A nanobody against the UPF0235 protein Shel_02050

The starting design is a nanobody (VHH) of 113 residues that sits against a patch of helix and loop on Shel_02050, a UPF0235 protein from Slackia heliotrinireducens. All structures here, and every verdict on whether binding rises, falls or holds, are computed rather than measured. Numbering is sequential along each chain and follows no antibody scheme.

Target: MISDTLGPMSSDVTQIPIHATPKAQRNAVAGVKADDTGRLEVQVRVTVAPEGGKANKAVCETLAKAIGVSKSKVSIVRGETSRHKMAQVEAPSADIEAWMDGLPRL

Starting design: DVQLQASGGGSVQAGGSLRLSCVASQNIDSLIAIGWYRQVPGSQRERVALIGDNSIKYAGSVEGRFTISRDNAKNSIYLQMNNLKPEDSAVYYCRAYKGRLYWGQGTQVTVSS

Folding the sequences together gives this model.
């Protein structure tokens, strides 16, 4: 196999821009919303306060549950201290795109 | 795992109608982003109609002519295709997400002038 033959099957890792809202009433993926530059971000709400790594752990667990993958397959790879984060999911991009297609536009 | 069985394709003259059906092996309520895609040879599959979490999405080229609907009792979705045009000719696939992406077999739609 050469990387060129991965055409119909996407990579096993997909990055998702997200916006995290701490201190929400529940842990949930609420939908997608454009940021100030027009880029779509997945809106993730978590009940925990924004301190330390607790918010990032809750974001990863919330995403994993919504996507239907093990929480070990989700990590924050950029924006660990920002509400604007980049999550990385060990799943093919086609799967993640299909999952995102079903989310409400906020 | 999810199995999807599409049917209802066929040949029709322009201006005609067809109704596609897709039967799922699981309760439709457990499936995310279930809908219809189509493919013309040599092209990528394109989204035609999709049932999202609180919205229905249509490709611009079919809006007003095609209607997606669901019947939970029959674990089915449908695509009513009215005022068909030759450019609607394609293989139509149903698709759903549940932990991963699932595709049905294609059903051919051919619209002659």
């Amino acid at each position: 196999m050469i990387s060129d033959t991965l055409g119909p099957m996407s990579s096993d890792v997909t990055q998702i821009p997200i916006h995290a809202t701490p201190k929400a009433q529940r842990n949930a993926v609420a939908g997608v919303k454009a940021d100030d530059t027009g880029r779509l971000e997945v809106q993730v709400r978590v009940t925990v306060a924004p301190e330390g790594g607790k918010a990032n752990k809750a974001v990863c667990e919330t995403l994993a549950k919504a996507i239907g993958v093990s929480k070990s397959k989700v990590s924050i790879v950029r924006g660990e201290t920002s509400r604007h984060k980049m999550a990385q999911v060990e799943a093919p991009s086609a799967d993640i795109e299909a999952w995102m297609d079903g989310l409400p536009r906020l | 795992d999810v199995q999807l069985q599409a049917s209802g394709g066929g040949s029709v003259q322009a201006g005609g109608s067809l109704r596609l059906s897709c039967v799922a092996s699981q309760n439709i309520d457990s499936l995310i982003a279930i809908g219809w895609y189509r493919q013309v040879p040599g092209s990528q599959r394109e989204r035609v109609a999709l049932i999202g979490d609180n919205s229905i999405k249509y490709a611009g080229s079919v809006e007003g002519r095609f209607t997606i609907s669901r019947d939970n009792a029959k674990n089915s979705i449908y695509l009513q295709m009215n005022n068909l045009k030759p450019e609607d000719s394609a293989v139509y696939y149903c698709r759903a997400y549940k932990g991963r992406l699932y595709w049905g077999q294609g059903t051919q739609v051919t619209v002659s002038s």

Much of the interface gathers around target D101. Binder A33 and L50 rest against it, framework residue Y37 hydrogen-bonds to it, R95 forms a salt bridge with it, and K57 hydrogen-bonds to its backbone. Nearby, binder D53 makes a main-chain hydrogen bond with the backbone of target G102 and touches P104.

CDR3 covers the helical part of the site. Binder Y97 lies against target I67, D95, A98 and W99 and hydrogen-bonds to the I67 backbone. Binder R95 also touches target A98, while binder L101 meets target A94 and A98 and hydrogen-bonds through its backbone to target D95. Each variant is made from, and compared with, the best design so far, called the baseline.

Under L50F, the predicted affinity of the binder moves sharply downward. The CDR2 leucine rests against target D101, whereas the phenylalanine variant finds no dependable placement. A rigid aromatic ring may need more room than there is beside the aspartate.

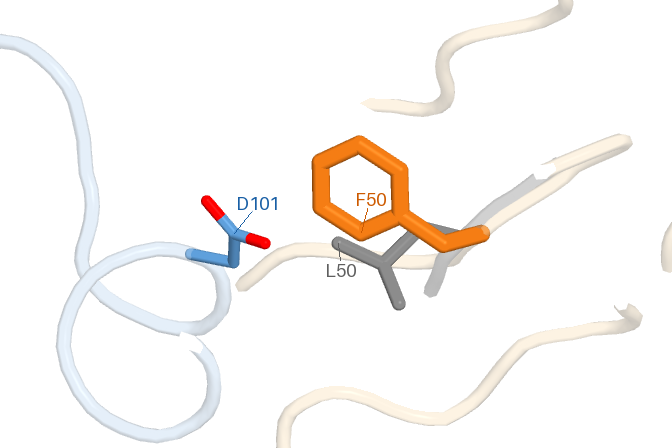
L50F beside target D101, with the old side chain in gray, the new one in orange and the target in blue. Only one of the repeated predictions is pictured each time, with dashes for its possible hydrogen bonds; the text counts only contacts that most of the models share.

D53S, also in CDR2, gives what is predicted to be a much poorer binder than the baseline. The aspartate pairs its backbone with that of target G102 and touches P104. Serine could in principle make the same backbone bond, but the variant's position on the target is uncertain, so the contacts do not explain the loss.

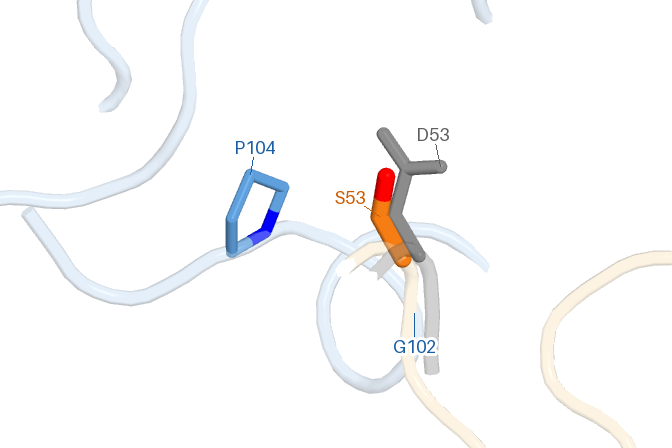
D53S laid onto the baseline pose, with target G102 and P104.

The L50H variant is expected to lose much of its affinity for the target. Leucine's contact with target D101 gives way to a complex with no settled arrangement. Histidine can hydrogen-bond to a carboxylate, but like phenylalanine it brings a flat ring, which may fit this spot poorly.

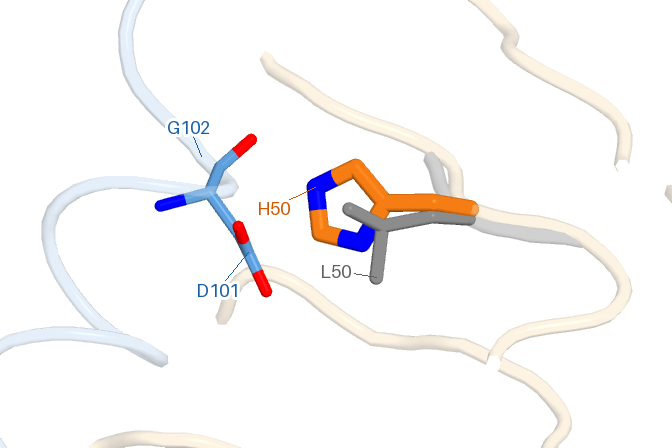
L50H laid onto the baseline pose, with target D101 and G102.

Under G52R+K57T, modelled affinity falls steeply. In the baseline's CDR2, G52 only grazes target G102, and K57 reaches the backbone of target D101; the variant cannot be placed reliably. Arginine adds bulk where there was no side chain, and threonine has far less reach than lysine, so either replacement could be responsible.

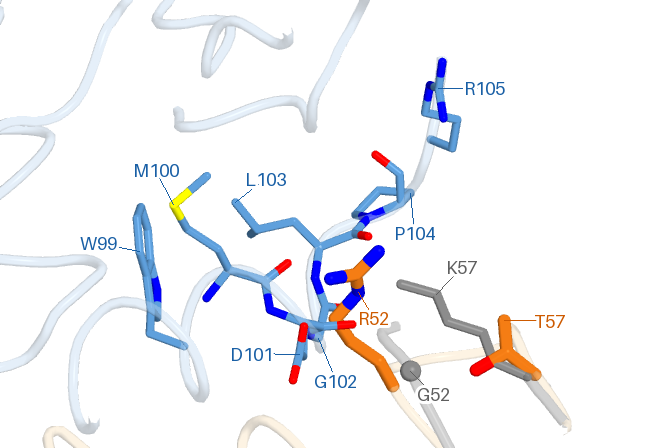
G52R+K57T laid onto the baseline pose, with target residues W99 through R105.

With D53N, the design is predicted to bind far more weakly than the baseline. Asparagine keeps nearly the shape of the aspartate that meets target G102 and P104, yet no clear binding mode emerges. Serine and asparagine both remove a negative charge, which suggests that the charge matters in the starting form of this loop, although it has no salt bridge to the target.

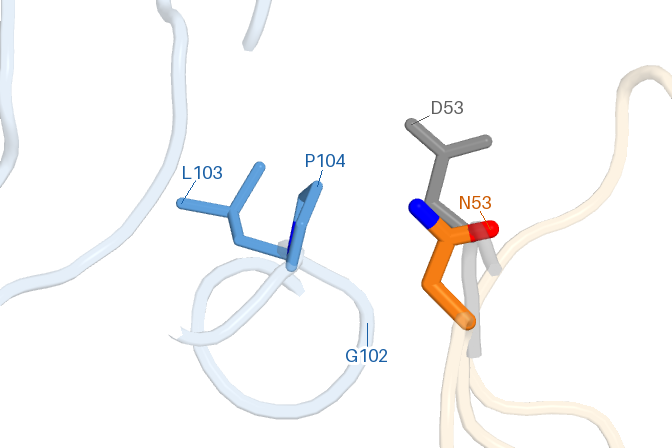
D53N with target G102, L103 and P104.

The I32K+L50N variant is computed to suffer a large loss of affinity. Binder I32, in CDR1, brushes target W99 and G102, and binder L50 leans on target D101. Once both become polar, the binder has no well-defined seat. Lost hydrophobic packing is a plausible cause, but the two effects cannot be separated.

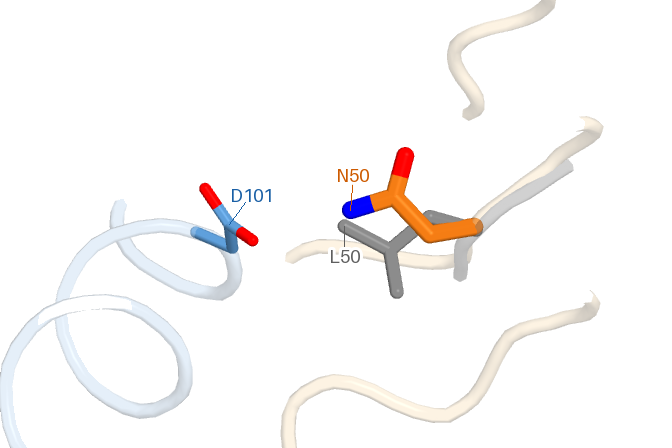
The L50N replacement of I32K+L50N, laid onto the baseline pose, with target D101.

Under A33F, predicted affinity drops a long way. The methyl group of this CDR1 alanine sits against target D101, and with phenylalanine the model reaches no trustworthy complex. The likely difficulty is that a large ring crowds a place where the chains already approach closely.

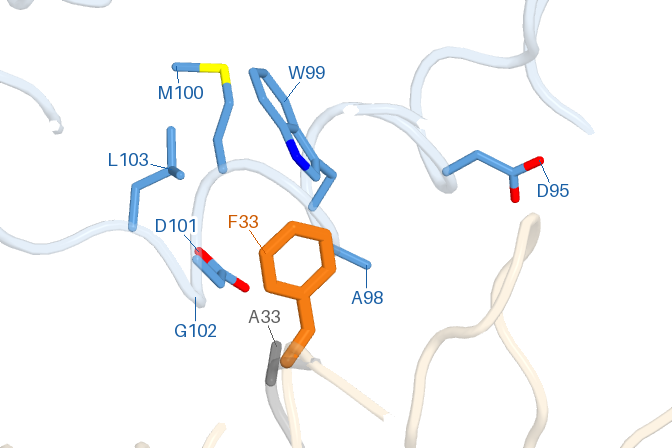
A33F laid onto the baseline pose, with target D95 and A98 through L103.

D53S+K57N gives a better predicted binder, and the pair is carried forward as the new baseline. Binder S53 keeps the main-chain bond to target G102 but gives up the contact with P104. Binder N57 hydrogen-bonds to the backbone of target D101, as the lysine did, a task well suited to a neutral amide.

D53S alone is strongly unfavorable, so its effect depends on position 57. The pair removes a negative and a positive charge from one loop, perhaps preserving a balance that loss of the aspartate alone upsets. Without a variant carrying only K57N, it remains open whether the serine contributes to the gain.

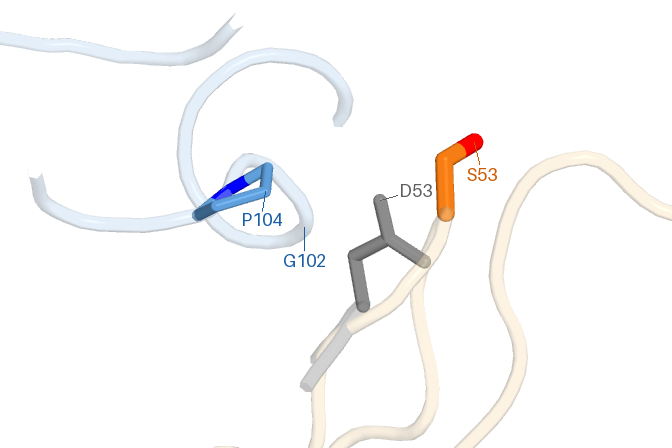
The D53S replacement of D53S+K57N, with target G102 and P104.

The I32P variant is predicted to lose affinity heavily. In this baseline, binder I32 makes only glancing contact with target A66, I67, G68 and W99, yet proline leaves the docking unresolved. Because proline restricts the backbone and lacks an amide hydrogen, it may distort CDR1.

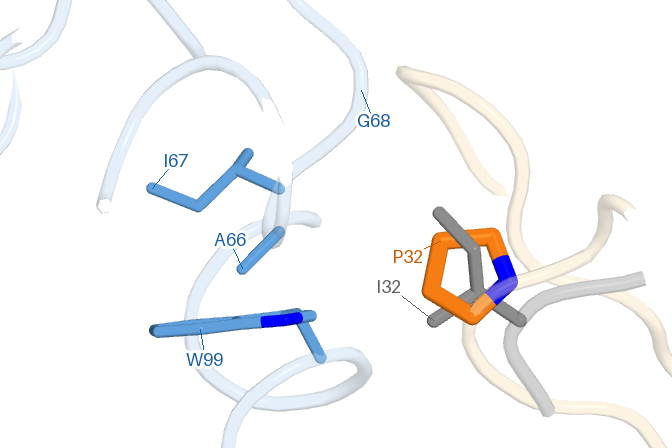
I32P with target A66, I67, G68 and W99.

Under S55R, computed affinity moves far downward. The CDR2 serine hydrogen-bonds to the backbone of target G102, while the arginine variant has no convincing fit. A short hydroxyl can make such a bond at close range, where a long, charged side chain is probably hard to accommodate.

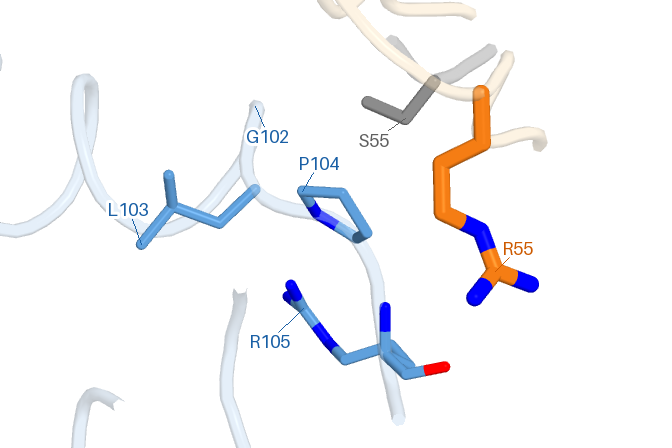
S55R laid onto the baseline pose, with target G102, L103, P104 and R105.

S53I makes a poorer binder than the baseline in the prediction. Serine's backbone pairs with that of target G102, but with isoleucine the binder's orientation is in doubt. A side chain that branches next to the main chain may disfavor the loop shape behind that pairing.

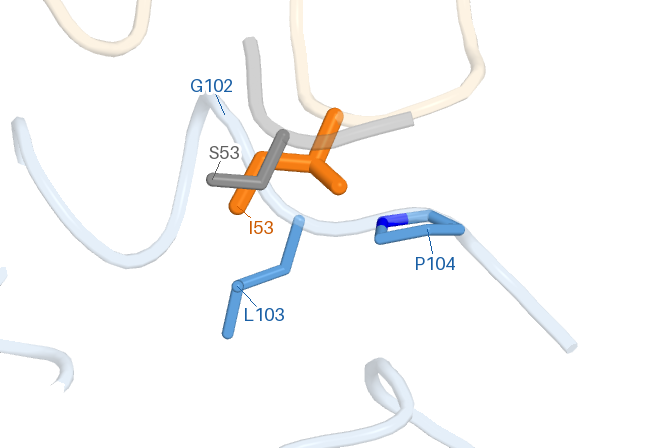
S53I with target G102, L103 and P104.

The A33V variant is expected to gain affinity, and the replacement joins D53S+K57N in the baseline. Binder A33, which touched target D101 at the start, has no consistent contact after the CDR2 changes. Valine reaches target G102, where the absence of a side chain allows close packing against the backbone. Its two extra methyl groups appear to fill a small gap, whereas phenylalanine, tried in the starting design, probably adds too much.

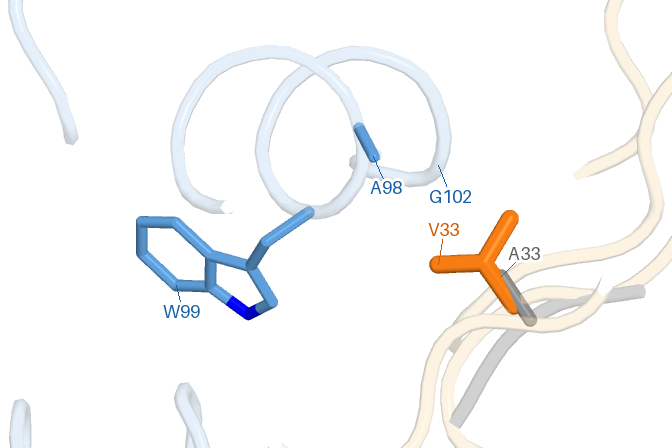
A33V with target A98, W99 and G102.

Under L101R, modelled affinity moves downward. The CDR3 leucine covers target A94 and A98, a small nonpolar surface. With arginine the binder adopts a different pose, in which the new side chain touches target L40, forms salt bridges with target E97 and D101, and lies near the like charge of target R105. The new ion pairs apparently do not compensate for that repulsion and the loss of the original fit.

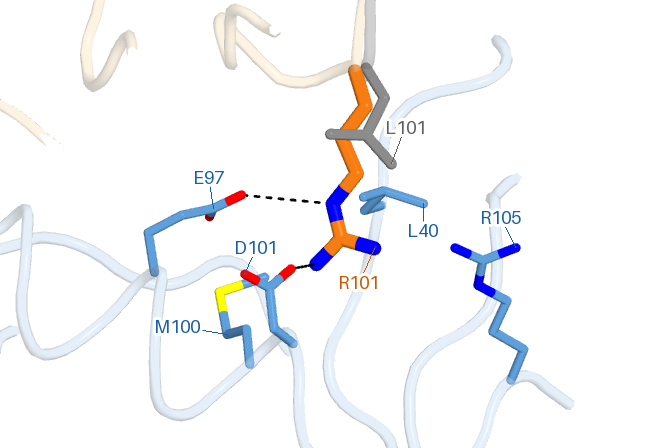
L101R, with the baseline binder laid onto the variant's pose, among target L40, E97, M100, D101 and R105.

S55L+L101Y is predicted to bind much more poorly than the baseline. Binder S55 bonds to the backbone of target G102 and now also touches P104, while binder L101 covers target A94 and A98. The variant has no reliable binding geometry. Leucine cannot make serine's side-chain hydrogen bond, and tyrosine may be too large for the alanine patch, but neither effect is isolated.

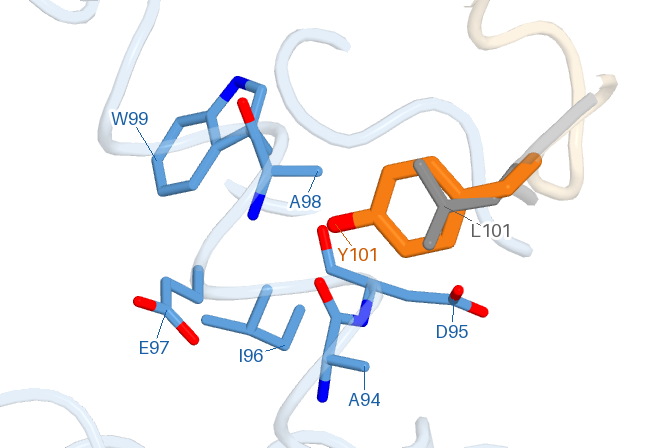
The L101Y replacement of S55L+L101Y, laid onto the baseline pose, with target A94 through W99.

The S53W variant is expected to lose a great deal of affinity. Serine's main-chain bond to target G102 gives way to an ill-defined complex. Together with the isoleucine result, this suggests that hydrophobic bulk is unwelcome where the two backbones meet.

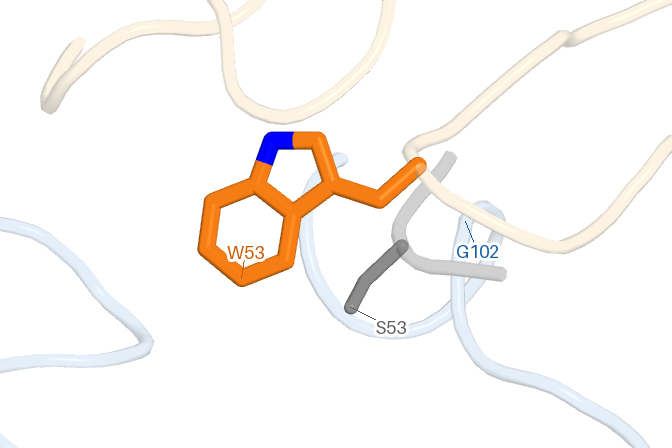
S53W laid onto the baseline pose, with target G102.

Under I28V, predicted affinity falls sharply. This CDR1 isoleucine has no lasting contact with the target, yet shortening it by one carbon leaves the binder without a secure placement. The contacts offer no explanation, though the residue may support the loop from within.

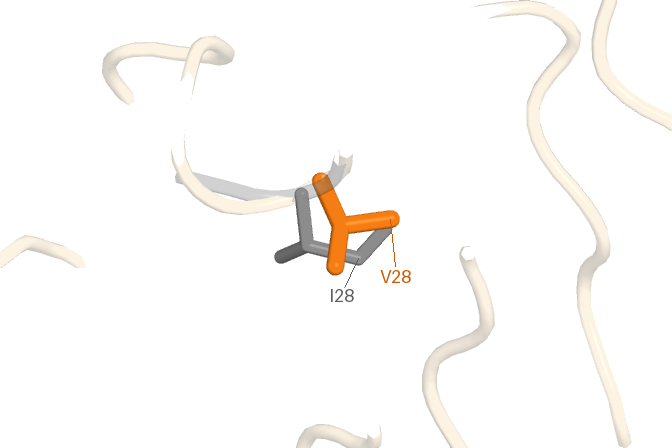
I28V laid onto the baseline pose, with no target residue close enough to be drawn.

V33P yields a far poorer predicted binder than the baseline. Proline keeps valine's contact with target G102 and adds one with W99, but binder Y97 loses its packing against target A98. A constrained CDR1 backbone may shift the way CDR3 sits, so that a local gain in contact comes at a greater cost elsewhere.

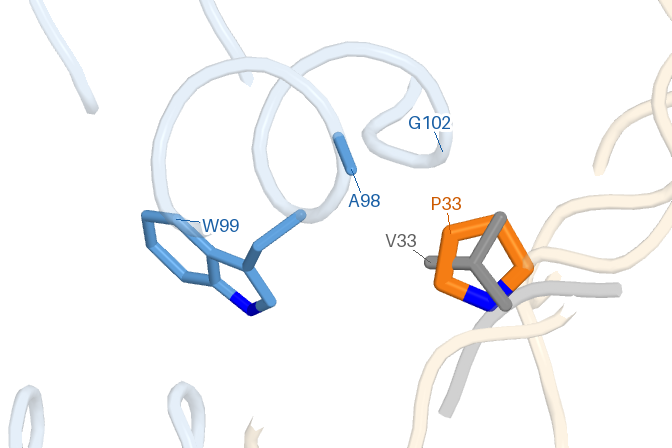
V33P with target A98, W99 and G102.

The L50A variant is computed to gain affinity and becomes the baseline. Alanine still touches target D101, and the new contacts arise around it. Binder V33 reaches target W99, framework residue R47 settles against target D101, and binder R95 recovers its salt bridge to that aspartate, present at the start but missing from the preceding baseline. The smaller side chain seems to let the aspartate's other partners draw closer, a reading that also fits the losses with phenylalanine and histidine.

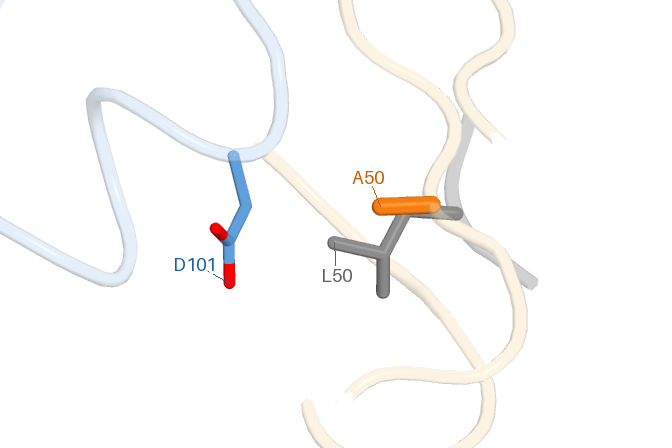
L50A with target D101.

Under R95L, predicted affinity declines. The CDR3 arginine lies against target A98 and pairs with the charge of target D101, whereas leucine keeps no regular contact. Binder L101 gains packing against target D95, but this seems too little to replace arginine's reach and charge.

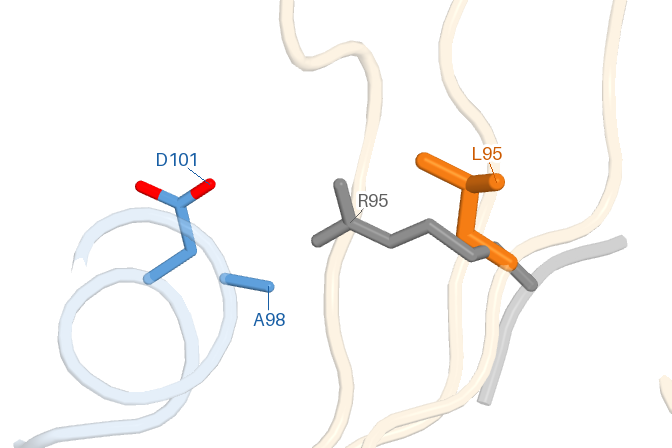
R95L with target A98 and D101.

The best design overall carries A33V+L50A+D53S+K57N. It is predicted to bind far better than the starting design, and its interface is modelled with confidence.

Final design: DVQLQASGGGSVQAGGSLRLSCVASQNIDSLIVIGWYRQVPGSQRERVAAIGSNSINYAGSVEGRFTISRDNAKNSIYLQMNNLKPEDSAVYYCRAYKGRLYWGQGTQVTVSS

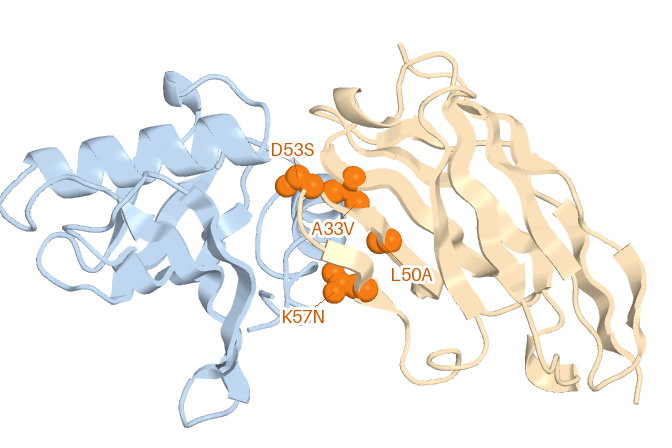
The whole final complex, with the target in pale blue, the binder in pale orange and the side chains that differ from the start as orange spheres.

The predictions favor a binder that surrounds target D101 with positive charge and hydrogen-bond donors. In the final design, binder R47 and R95 form salt bridges with it, although R47 also lies near the like charge of target R105. Binder Y37 adds a hydrogen bond, and a small alanine at position 50 appears to leave them room. On the helical surface, the favored packing is largely nonpolar: binder V33 against target W99 and G102, binder L101 over target A94 and A98, and binder Y97 across target I67, D95, A98 and W99. Binder Y37, R47 and Y97 are never varied, so their importance is inferred from contacts alone.

Along the target stretch from D101 to R105, the predictions favor short, neutral, polar side chains that bond to backbone. Binder S55 bonds to target G102 and touches P104, while binder N57 bonds to target D101 and L103 and touches R105. Serine at binder position 53 is favored only in company with N57, and it is not among the final interface contacts.

The predictions disfavor aromatic rings at binder positions 33 and 50, bulky side chains at 53 and 55, proline at 32 or 33, arginine at 101, and the exchange of R95 for leucine. They also favor keeping binder I28, even though it has no steady hold on the target.